# Fitting a minibinder to a galactitol transporter IIB subunit

Much of this site offered only greasy surface: methionine, valine and isoleucine side chains on short stretches of helix, flanked by glycine-containing loops with exposed backbone. The chemical problem was to cover the nonpolar parts while accommodating those backbone groups and a nearby histidine and glutamate. The target was the PTS galactitol transporter subunit IIB from Chloroflexota, possibly just one domain of it.

Target sequence: MYKVKIIVVCGSGVAMAMHAAFKLREALEKEKLYVHIDGTGNNELASRIGSYDMVVSNAQVTVKTDKPVFSAIPLITGVGEKELLAQIVAKVKEIQEAKNGAK

The starting binder was a 78-residue helical miniprotein: PSARELYMYVLSRFVEYIREIYKVSPKRGLEFLEKHSRRADDLYRRVFEKGEVSDRDLEDFLEEQEKEAKKIMAEENN

Backbone model:
């Protein structure tokens, strides 16, 4: 089973990226999804994005990418958090199904 | 608790205050985040990269957050 890889970036710093990554991990573990989640600062995204399937960020993603990008702001403010998490869960399932289906 | 465990607790409290303020005033919630985010990052680096933080520094940050957040919430609730 393919393990979906998520990178979390927070433009306000590493501290908020760690929090957002914690919230994502908690939600995805409740769904029992096979995922790998790292948190990072904005200046490391360009060198690391190639190893990931999805970006969650509260900063402008200046790296050119065709990978899904979600806002991290709802994970910080709490407003729209459930809806964002549902969207991320659905996208993770979609990526995993596509990767398993291509075997 | 270790310094890393205390930091994670302090960070979780910081985020909870952001969320409480944001519910009543999105502008003030984001201002609270922006005002304190640099210090949160400085403390992160000192705990996780340098190992040079005292529990007192983490407790001071927590106390400052609590004081300011309670003042903001009191103002917004009346």
């Amino acid at each position: 089973m393919y393990k979906v890889k998520i990178i979390v970036v927070c433009g306000s710093g590493v501290a908020m990226a760690m929090h957002a990554a914690f919230k994502l991990r908690e939600a995805l573990e409740k769904e029992k999804l096979y995922v790998h989640i790292d948190g990072t600062g904005n200046n490391e995204l360009a060198s690391r994005i190639g190893s990931y399937d999805m970006v969650v960020s509260n900063a402008q993603v200046t790296v050119k990418t065709d990978k899904p990008v979600f806002s991290a702001i709802p994970l910080i403010t709490g407003v729209g958090e459930k809806e964002l998490l549902a969207q991320i869960v659905a996208k993770v399932k979609e990526i995993q199904e596509a990767k398993n289906g291509a075997k | 608790p270790s310094a890393r465990e205390l930091y994670m607790y302090v960070l979780s409290r910081f985020v909870e205050y952001i969320r409480e303020i944001y519910k009543v005033s999105p502008k003030r919630g984001l201002e609270f985040l922006e005002k304190h985010s640099r210090r949160a990052d400085d403390l992160y680096r000192r705990v996780f990269e340098k190992g040079e933080v005292s529990d007192r520094d983490l407790e001071d940050f927590l106390e400052e957050q609590e004081k300011e957040a309670k003042k903001i919430m009191a103002e917004e609730n009346n």

All structures and outcomes described here were predicted by computation, and none was checked by experiment.

At the start, the binder's first helix laid Met8, Leu11, Phe14 and Val15 across the target's Ala15, Met16, Met18 and His19, while its Arg19 and Tyr22 reached the target segment from Leu75 to Glu81. The second helix contributed Leu33, Asp41, Tyr44 and Phe48. Each design below made one change to the baseline, meaning the best design up to that point.

## Y22E

Y22E, in the binder's first helix, came out behind in the prediction. Tyr22 had rested against the target's Thr77 and Val79, and with glutamate there the binder could not be placed reliably. A small charged group was probably a poor substitute for a broad ring over these uncharged residues.

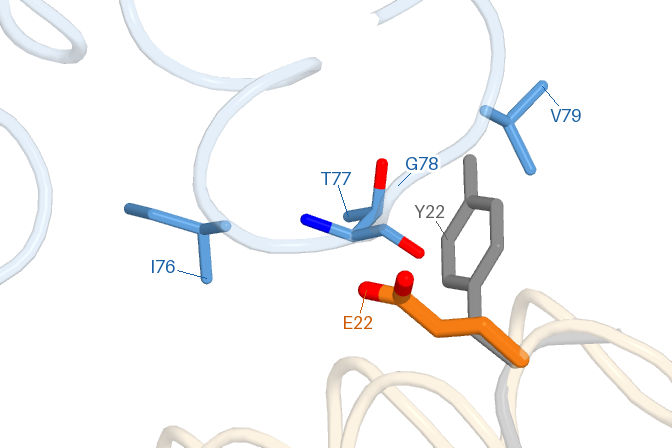
Y22E laid onto the baseline pose near target Ile76 to Val79, with the old side chain gray, the new one orange and target residues blue. Here and below, any dashes link polar atoms that lie close in one sampled model; the text follows the consensus of the predictions, so the two can differ.

## L30D

L30D, in the second helix, left the prediction essentially unchanged. Neither leucine nor aspartate made a lasting contact with the target, which may explain why such a sharp switch in chemistry was tolerated. The baseline kept Leu30.

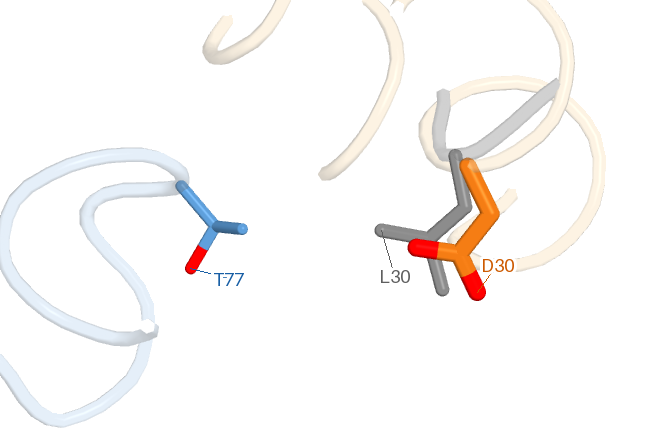
L30D shown with target Thr77.

## F48P

The calculation disfavored F48P. Phe48, late in the binder's second helix, had leaned on the target's Met18, and the proline variant gave no dependable complex. Proline both removed the ring and took away a backbone NH needed for helical hydrogen bonding, so either packing or helix shape could have been responsible.

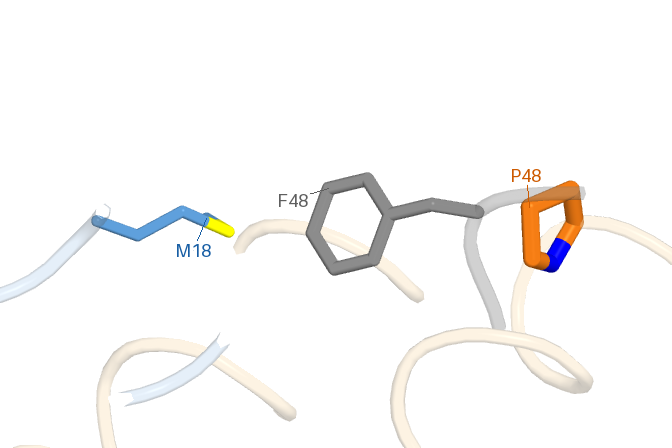
F48P superimposed on the baseline pose beside target Met18.

## I18Y

With I18Y the modelled interface deteriorated sharply. The binder's Ile18, in the first helix, had only grazed the target's Ile76, and the tyrosine variant's position on the target was uncertain. A light contact did not necessarily mean spare room: the larger ring may have crowded the target or the binder's own helices.

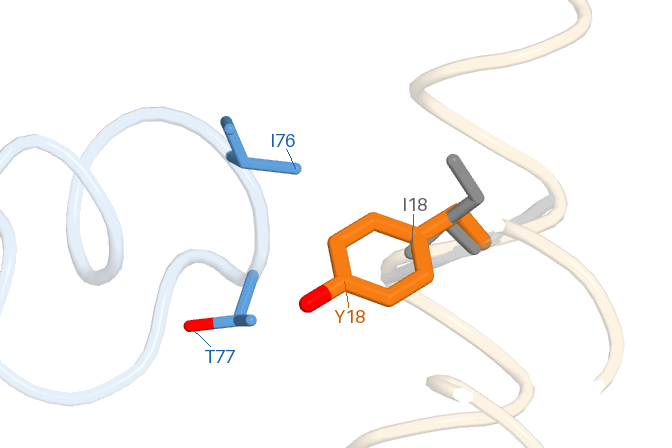
I18Y overlaid on the baseline pose, with target Ile76 and Thr77.

## R19T

R19T was expected to reduce affinity. From the first helix, the binder's Arg19 had hydrogen-bonded to the backbone of target Leu75 and Ile76, lain against Thr77 and Gly78, and formed a salt bridge with Glu81, although it also sat near the positive charge of target Lys23. The threonine variant yielded no trustworthy arrangement. Short and neutral, threonine presumably could not replace those long-reaching interactions.

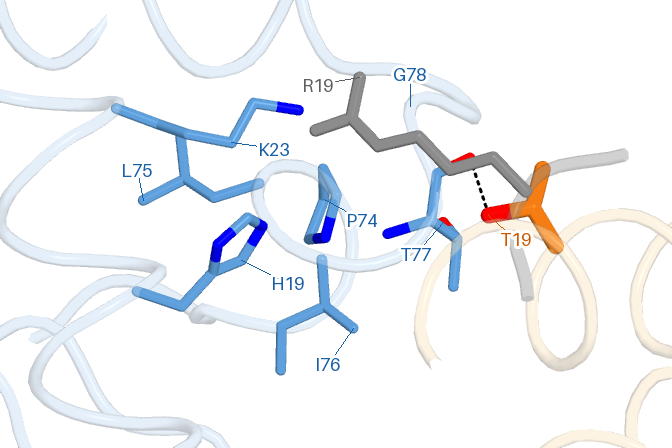
R19T with target His19, Lys23 and Pro74 to Gly78.

## R19S

R19S also fell behind the baseline in the prediction, and its docking remained unresolved. Serine is not branched like threonine, so branching alone was unlikely to explain the previous result. Both lacked arginine's reach along the target's Thr77 and Gly78 and its charge for Glu81.

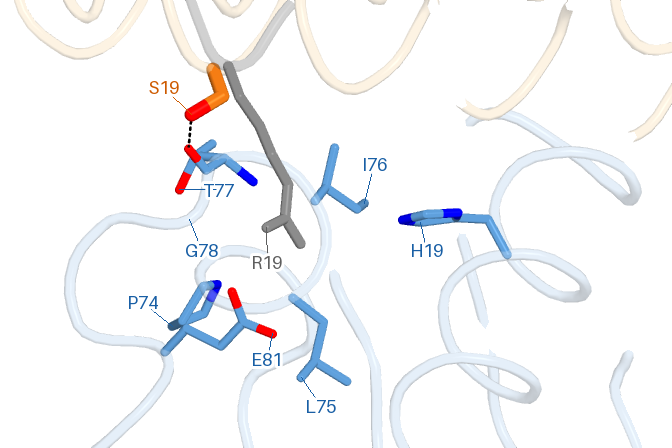
R19S with target His19, Pro74 to Gly78 and Glu81.

## R19K

The calculation favored R19K, which became the new baseline. Lysine kept the salt bridge to target Glu81 and lay along Ile76, Thr77 and Gly78. Arginine's backbone hydrogen bonds were gone, but so was the close approach to target Lys23. A plausible reading was that lysine retained the useful length and charge with less repulsion, and that those hydrogen bonds were dispensable.

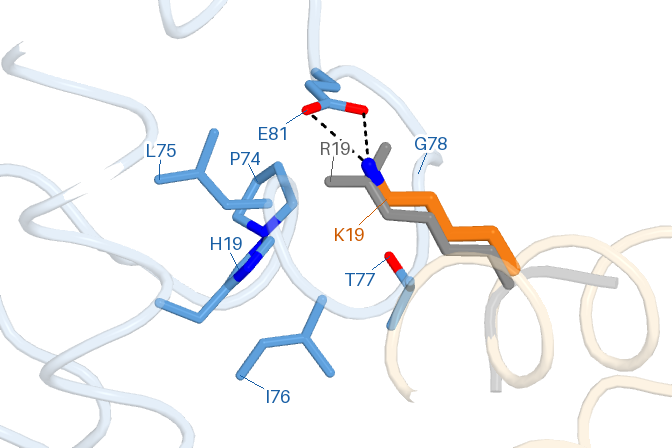
R19K with target His19, Pro74 to Gly78 and Glu81.

## K19M

K19M came out far behind in the prediction. No convincing complex emerged to replace the one in which the binder's Lys19 followed target Ile76 to Gly78 and paired with Glu81. Methionine is long and flexible like lysine but uncharged, which suggested that reach alone was insufficient and the positive tip mattered.

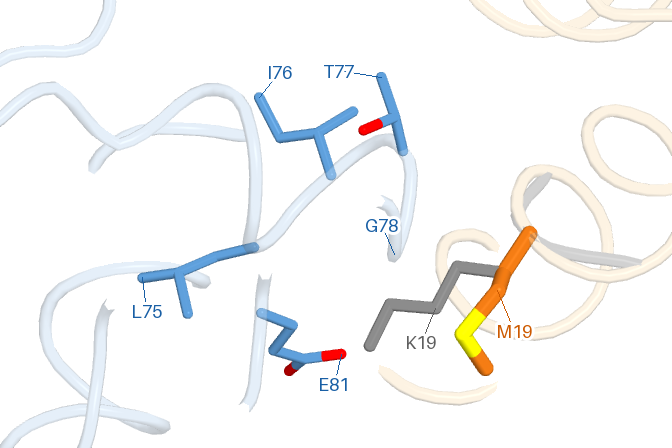
K19M placed on the baseline pose, with target Leu75 to Gly78 and Glu81.

## K50E

K50E, at the end of the binder's second helix, was expected to enhance affinity and was carried forward. Neither lysine nor glutamate touched the target consistently, so the contacts did not explain the gain. An effect on overall charge, or on pairing with the binder's nearby arginines, was possible but remained speculation.

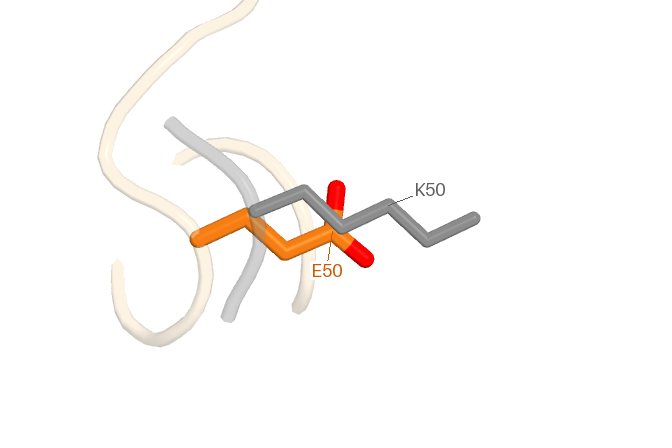
K50E, with no target residue close enough to be drawn.

## Y44H

The modelled interface deteriorated greatly with Y44H. Tyr44, in the binder's second helix, had covered the target's Val14 and Met18, whereas the histidine variant had no well-defined placement. A smaller, more polar ring may have been unable to fill the same space against these nonpolar side chains.

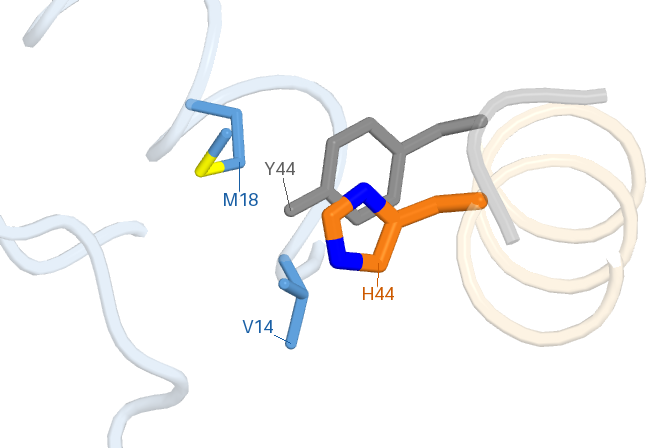
Y44H beside target Val14 and Met18.

## Y44F

Y44F was strongly disfavored by the calculation as well. Phenylalanine still sat against target Val14 and Met18, so the contacts did not account for the loss. Together with the histidine result, this suggested that aromatic character was not enough. Tyrosine's full length or its hydroxyl seemed to matter, though no hydrogen bond to the target was identified.

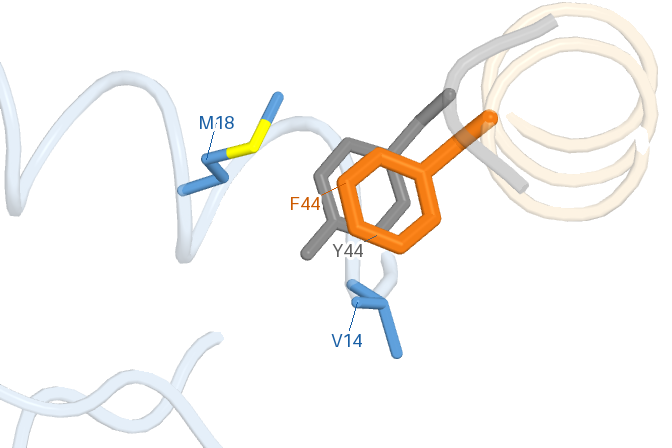
Y44F beside target Val14 and Met18.

## V15T

V15T was expected to reduce affinity substantially. The binder's Val15, in the middle of the first helix, had nestled against target Met16 and His19, and threonine left the binding mode in doubt. The two side chains have nearly the same shape, with a hydroxyl replacing a methyl. The likely cost was burying a polar group without a suitable partner.

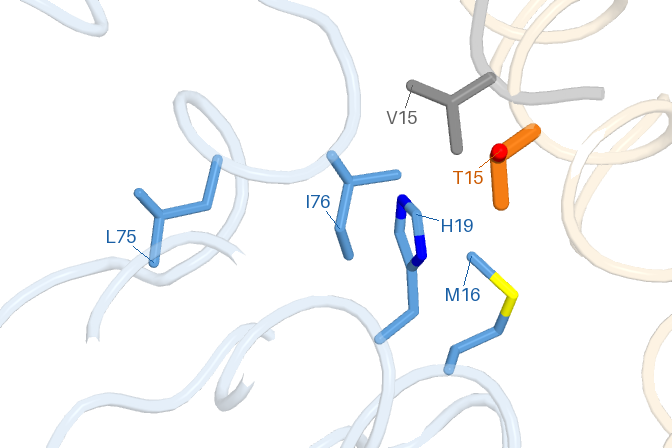
V15T with target Met16, His19, Leu75 and Ile76.

## L30I

L30I finished well behind in the prediction. In this baseline the binder's Leu30 just brushed target Thr77, and isoleucine did the same, leaving no explanation in the contacts. Since aspartate had been tolerated on an earlier baseline, a strict need for leucine seemed unlikely. Isoleucine's branching next to the backbone may have disturbed the second helix.

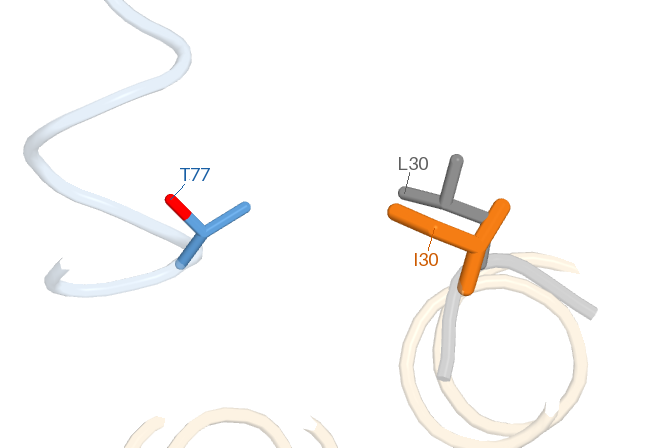
L30I shown with target Thr77.

## K19H

The calculation heavily disfavored K19H, and the variant could not be docked with any certainty. Histidine is shorter and stiffer than lysine and mostly neutral at physiological pH, so it was probably ill suited to following target Ile76 to Gly78 and pairing with Glu81. Among the residues tried at binder position 19, only the long, positive ones gave reliable complexes.

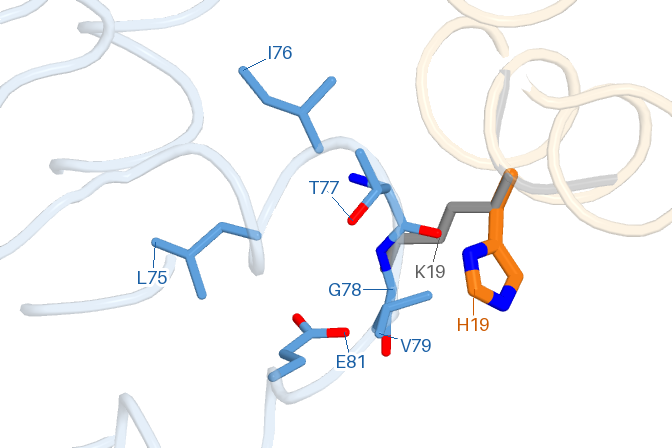
K19H overlaid on the baseline pose, with target Leu75 to Val79 and Glu81.

## D55R

D55R, in the binder's third helix, came out a long way behind in the prediction. Asp55 had no persistent contact with the target, so the variant's uncertain placement could not be traced to a lost interaction there. Aspartate near the start of a helix often stabilizes it, and arginine may have undone that. The change also shifted net charge in the opposite direction from K50E.

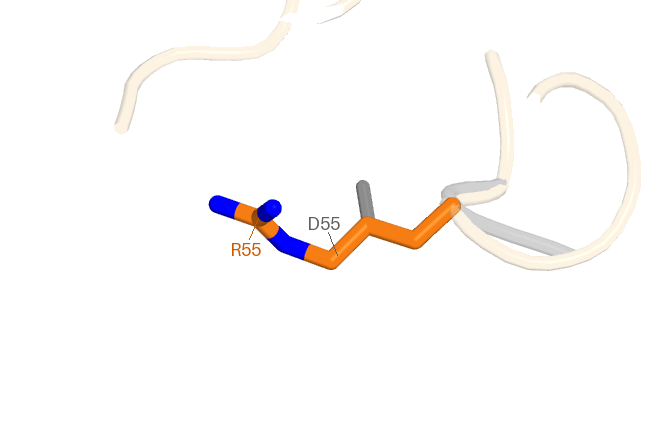
D55R on the baseline pose, with no target residue near enough to appear.

## Y22M

With Y22M the modelled interface deteriorated severely. The binder's Tyr22 still lay over target Thr77 and Val79 in the baseline, but methionine produced no settled arrangement. Since both a charged and a nonpolar flexible side chain had now fared worse, the broad, rigid tyrosine ring seemed to be what suited this spot.

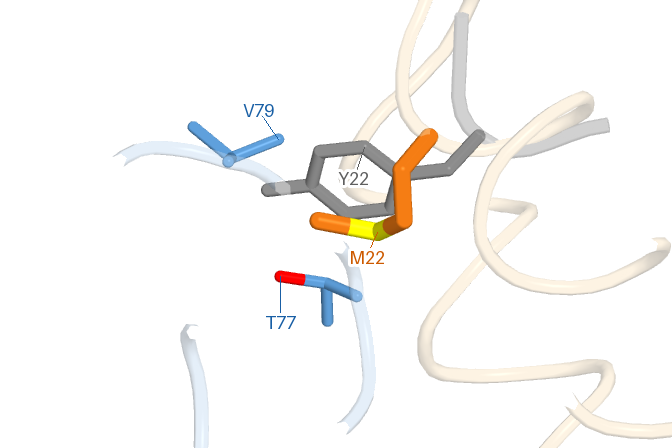
Y22M with target Thr77 and Val79.

## L33Y

L33Y was expected to lower affinity. Leu33, in the binder's second helix, had pressed against target Met16, and tyrosine kept that contact while also reaching Ile76. Touching more of the target was therefore no guarantee of a better prediction. The ring's bulk or its hydroxyl may have fitted poorly between these nonpolar residues.

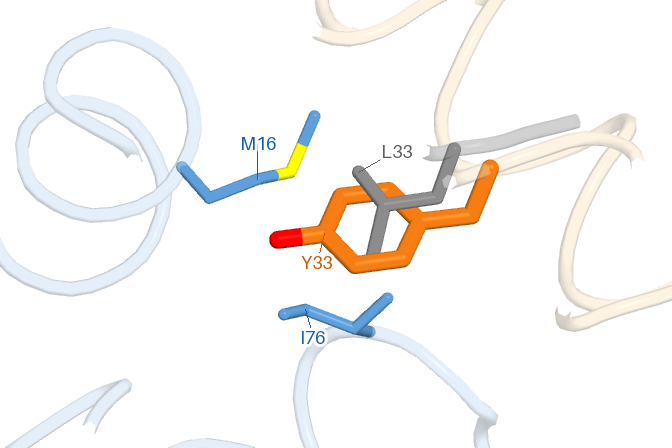
L33Y with target Met16 and Ile76.

## S37N

The modelled interface improved with S37N, and this design became the baseline. Ser37, in the binder's second helix, had made no regular contact, while the longer asparagine hydrogen-bonded to the backbone of target Ser12. Elsewhere, a packing contact between binder Ile18 and target Ile76 was lost. The new bond to the exposed loop apparently outweighed that loss.

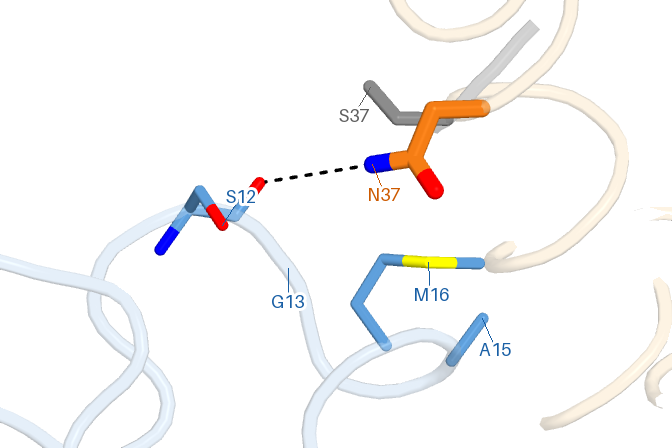
S37N with target Ser12, Gly13, Ala15 and Met16.

## L6F

L6F made no appreciable difference to the calculation. Neither side chain at this position, early in the binder's first helix, stayed in touch with the target, so the added ring presumably had nothing there to engage. Leu6 was retained.

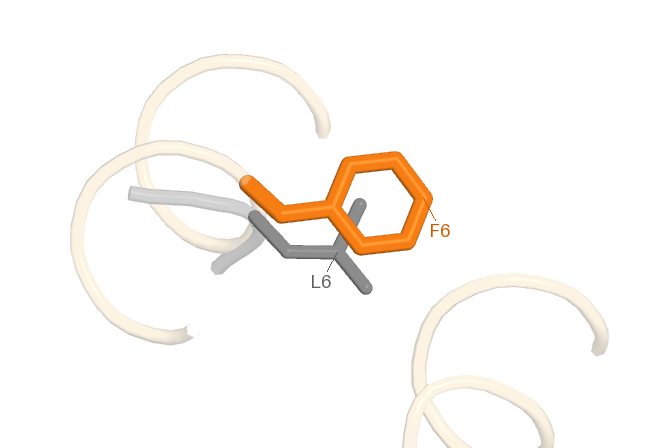
L6F, with no target residue within drawing range.

## The resulting design

The best design overall combined R19K, K50E and S37N: PSARELYMYVLSRFVEYIKEIYKVSPKRGLEFLEKHNRRADDLYRRVFEEGEVSDRDLEDFLEEQEKEAKKIMAEENN

It came out far ahead of the starting binder in the prediction, with a confidently modelled interface. Most of the original contacts persisted, although binder Met8 now lay against target Phe22 instead of Met18, and binder Phe48 was no longer among the steady contacts.

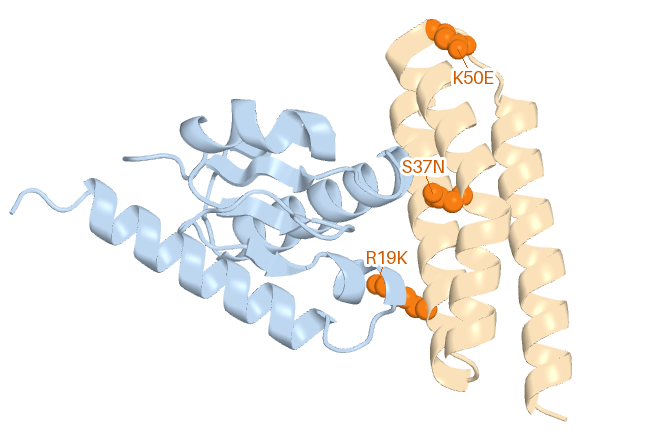
The whole final complex, with the target pale blue, the binder pale orange and the side chains changed by R19K, S37N and K50E as orange spheres.

## What this target wants from a binder

The predictions favored close nonpolar packing on the target helix carrying Met16 and His19. Binder Val15 was preferred to its polar look-alike, and Leu33 to a bulkier tyrosine. Met8, Leu11 and Phe14 completed this surface but were never varied. At either end, the calculation preferred tyrosine to every replacement tried: binder Tyr22 over target Thr77 and Val79, and binder Tyr44 over target Val14 and Met18.

Among polar contacts, the predictions favored a long, positive side chain at binder position 19 to meet target Glu81, with lysine ahead of arginine. They also favored Asn37 reaching the target's Ser12 backbone. Nearby, binder Asp41 hydrogen-bonded to the backbone of target Val14 and Ala15 in both the starting and final models, though its contribution was not tested.

The changes to avoid, as predicted, were short or neutral residues at binder position 19, tyrosine at 18 or 33, isoleucine at 30 and proline at 48. Positions away from the target also needed care, since the calculation favored glutamate over lysine at 50 and aspartate over arginine at 55.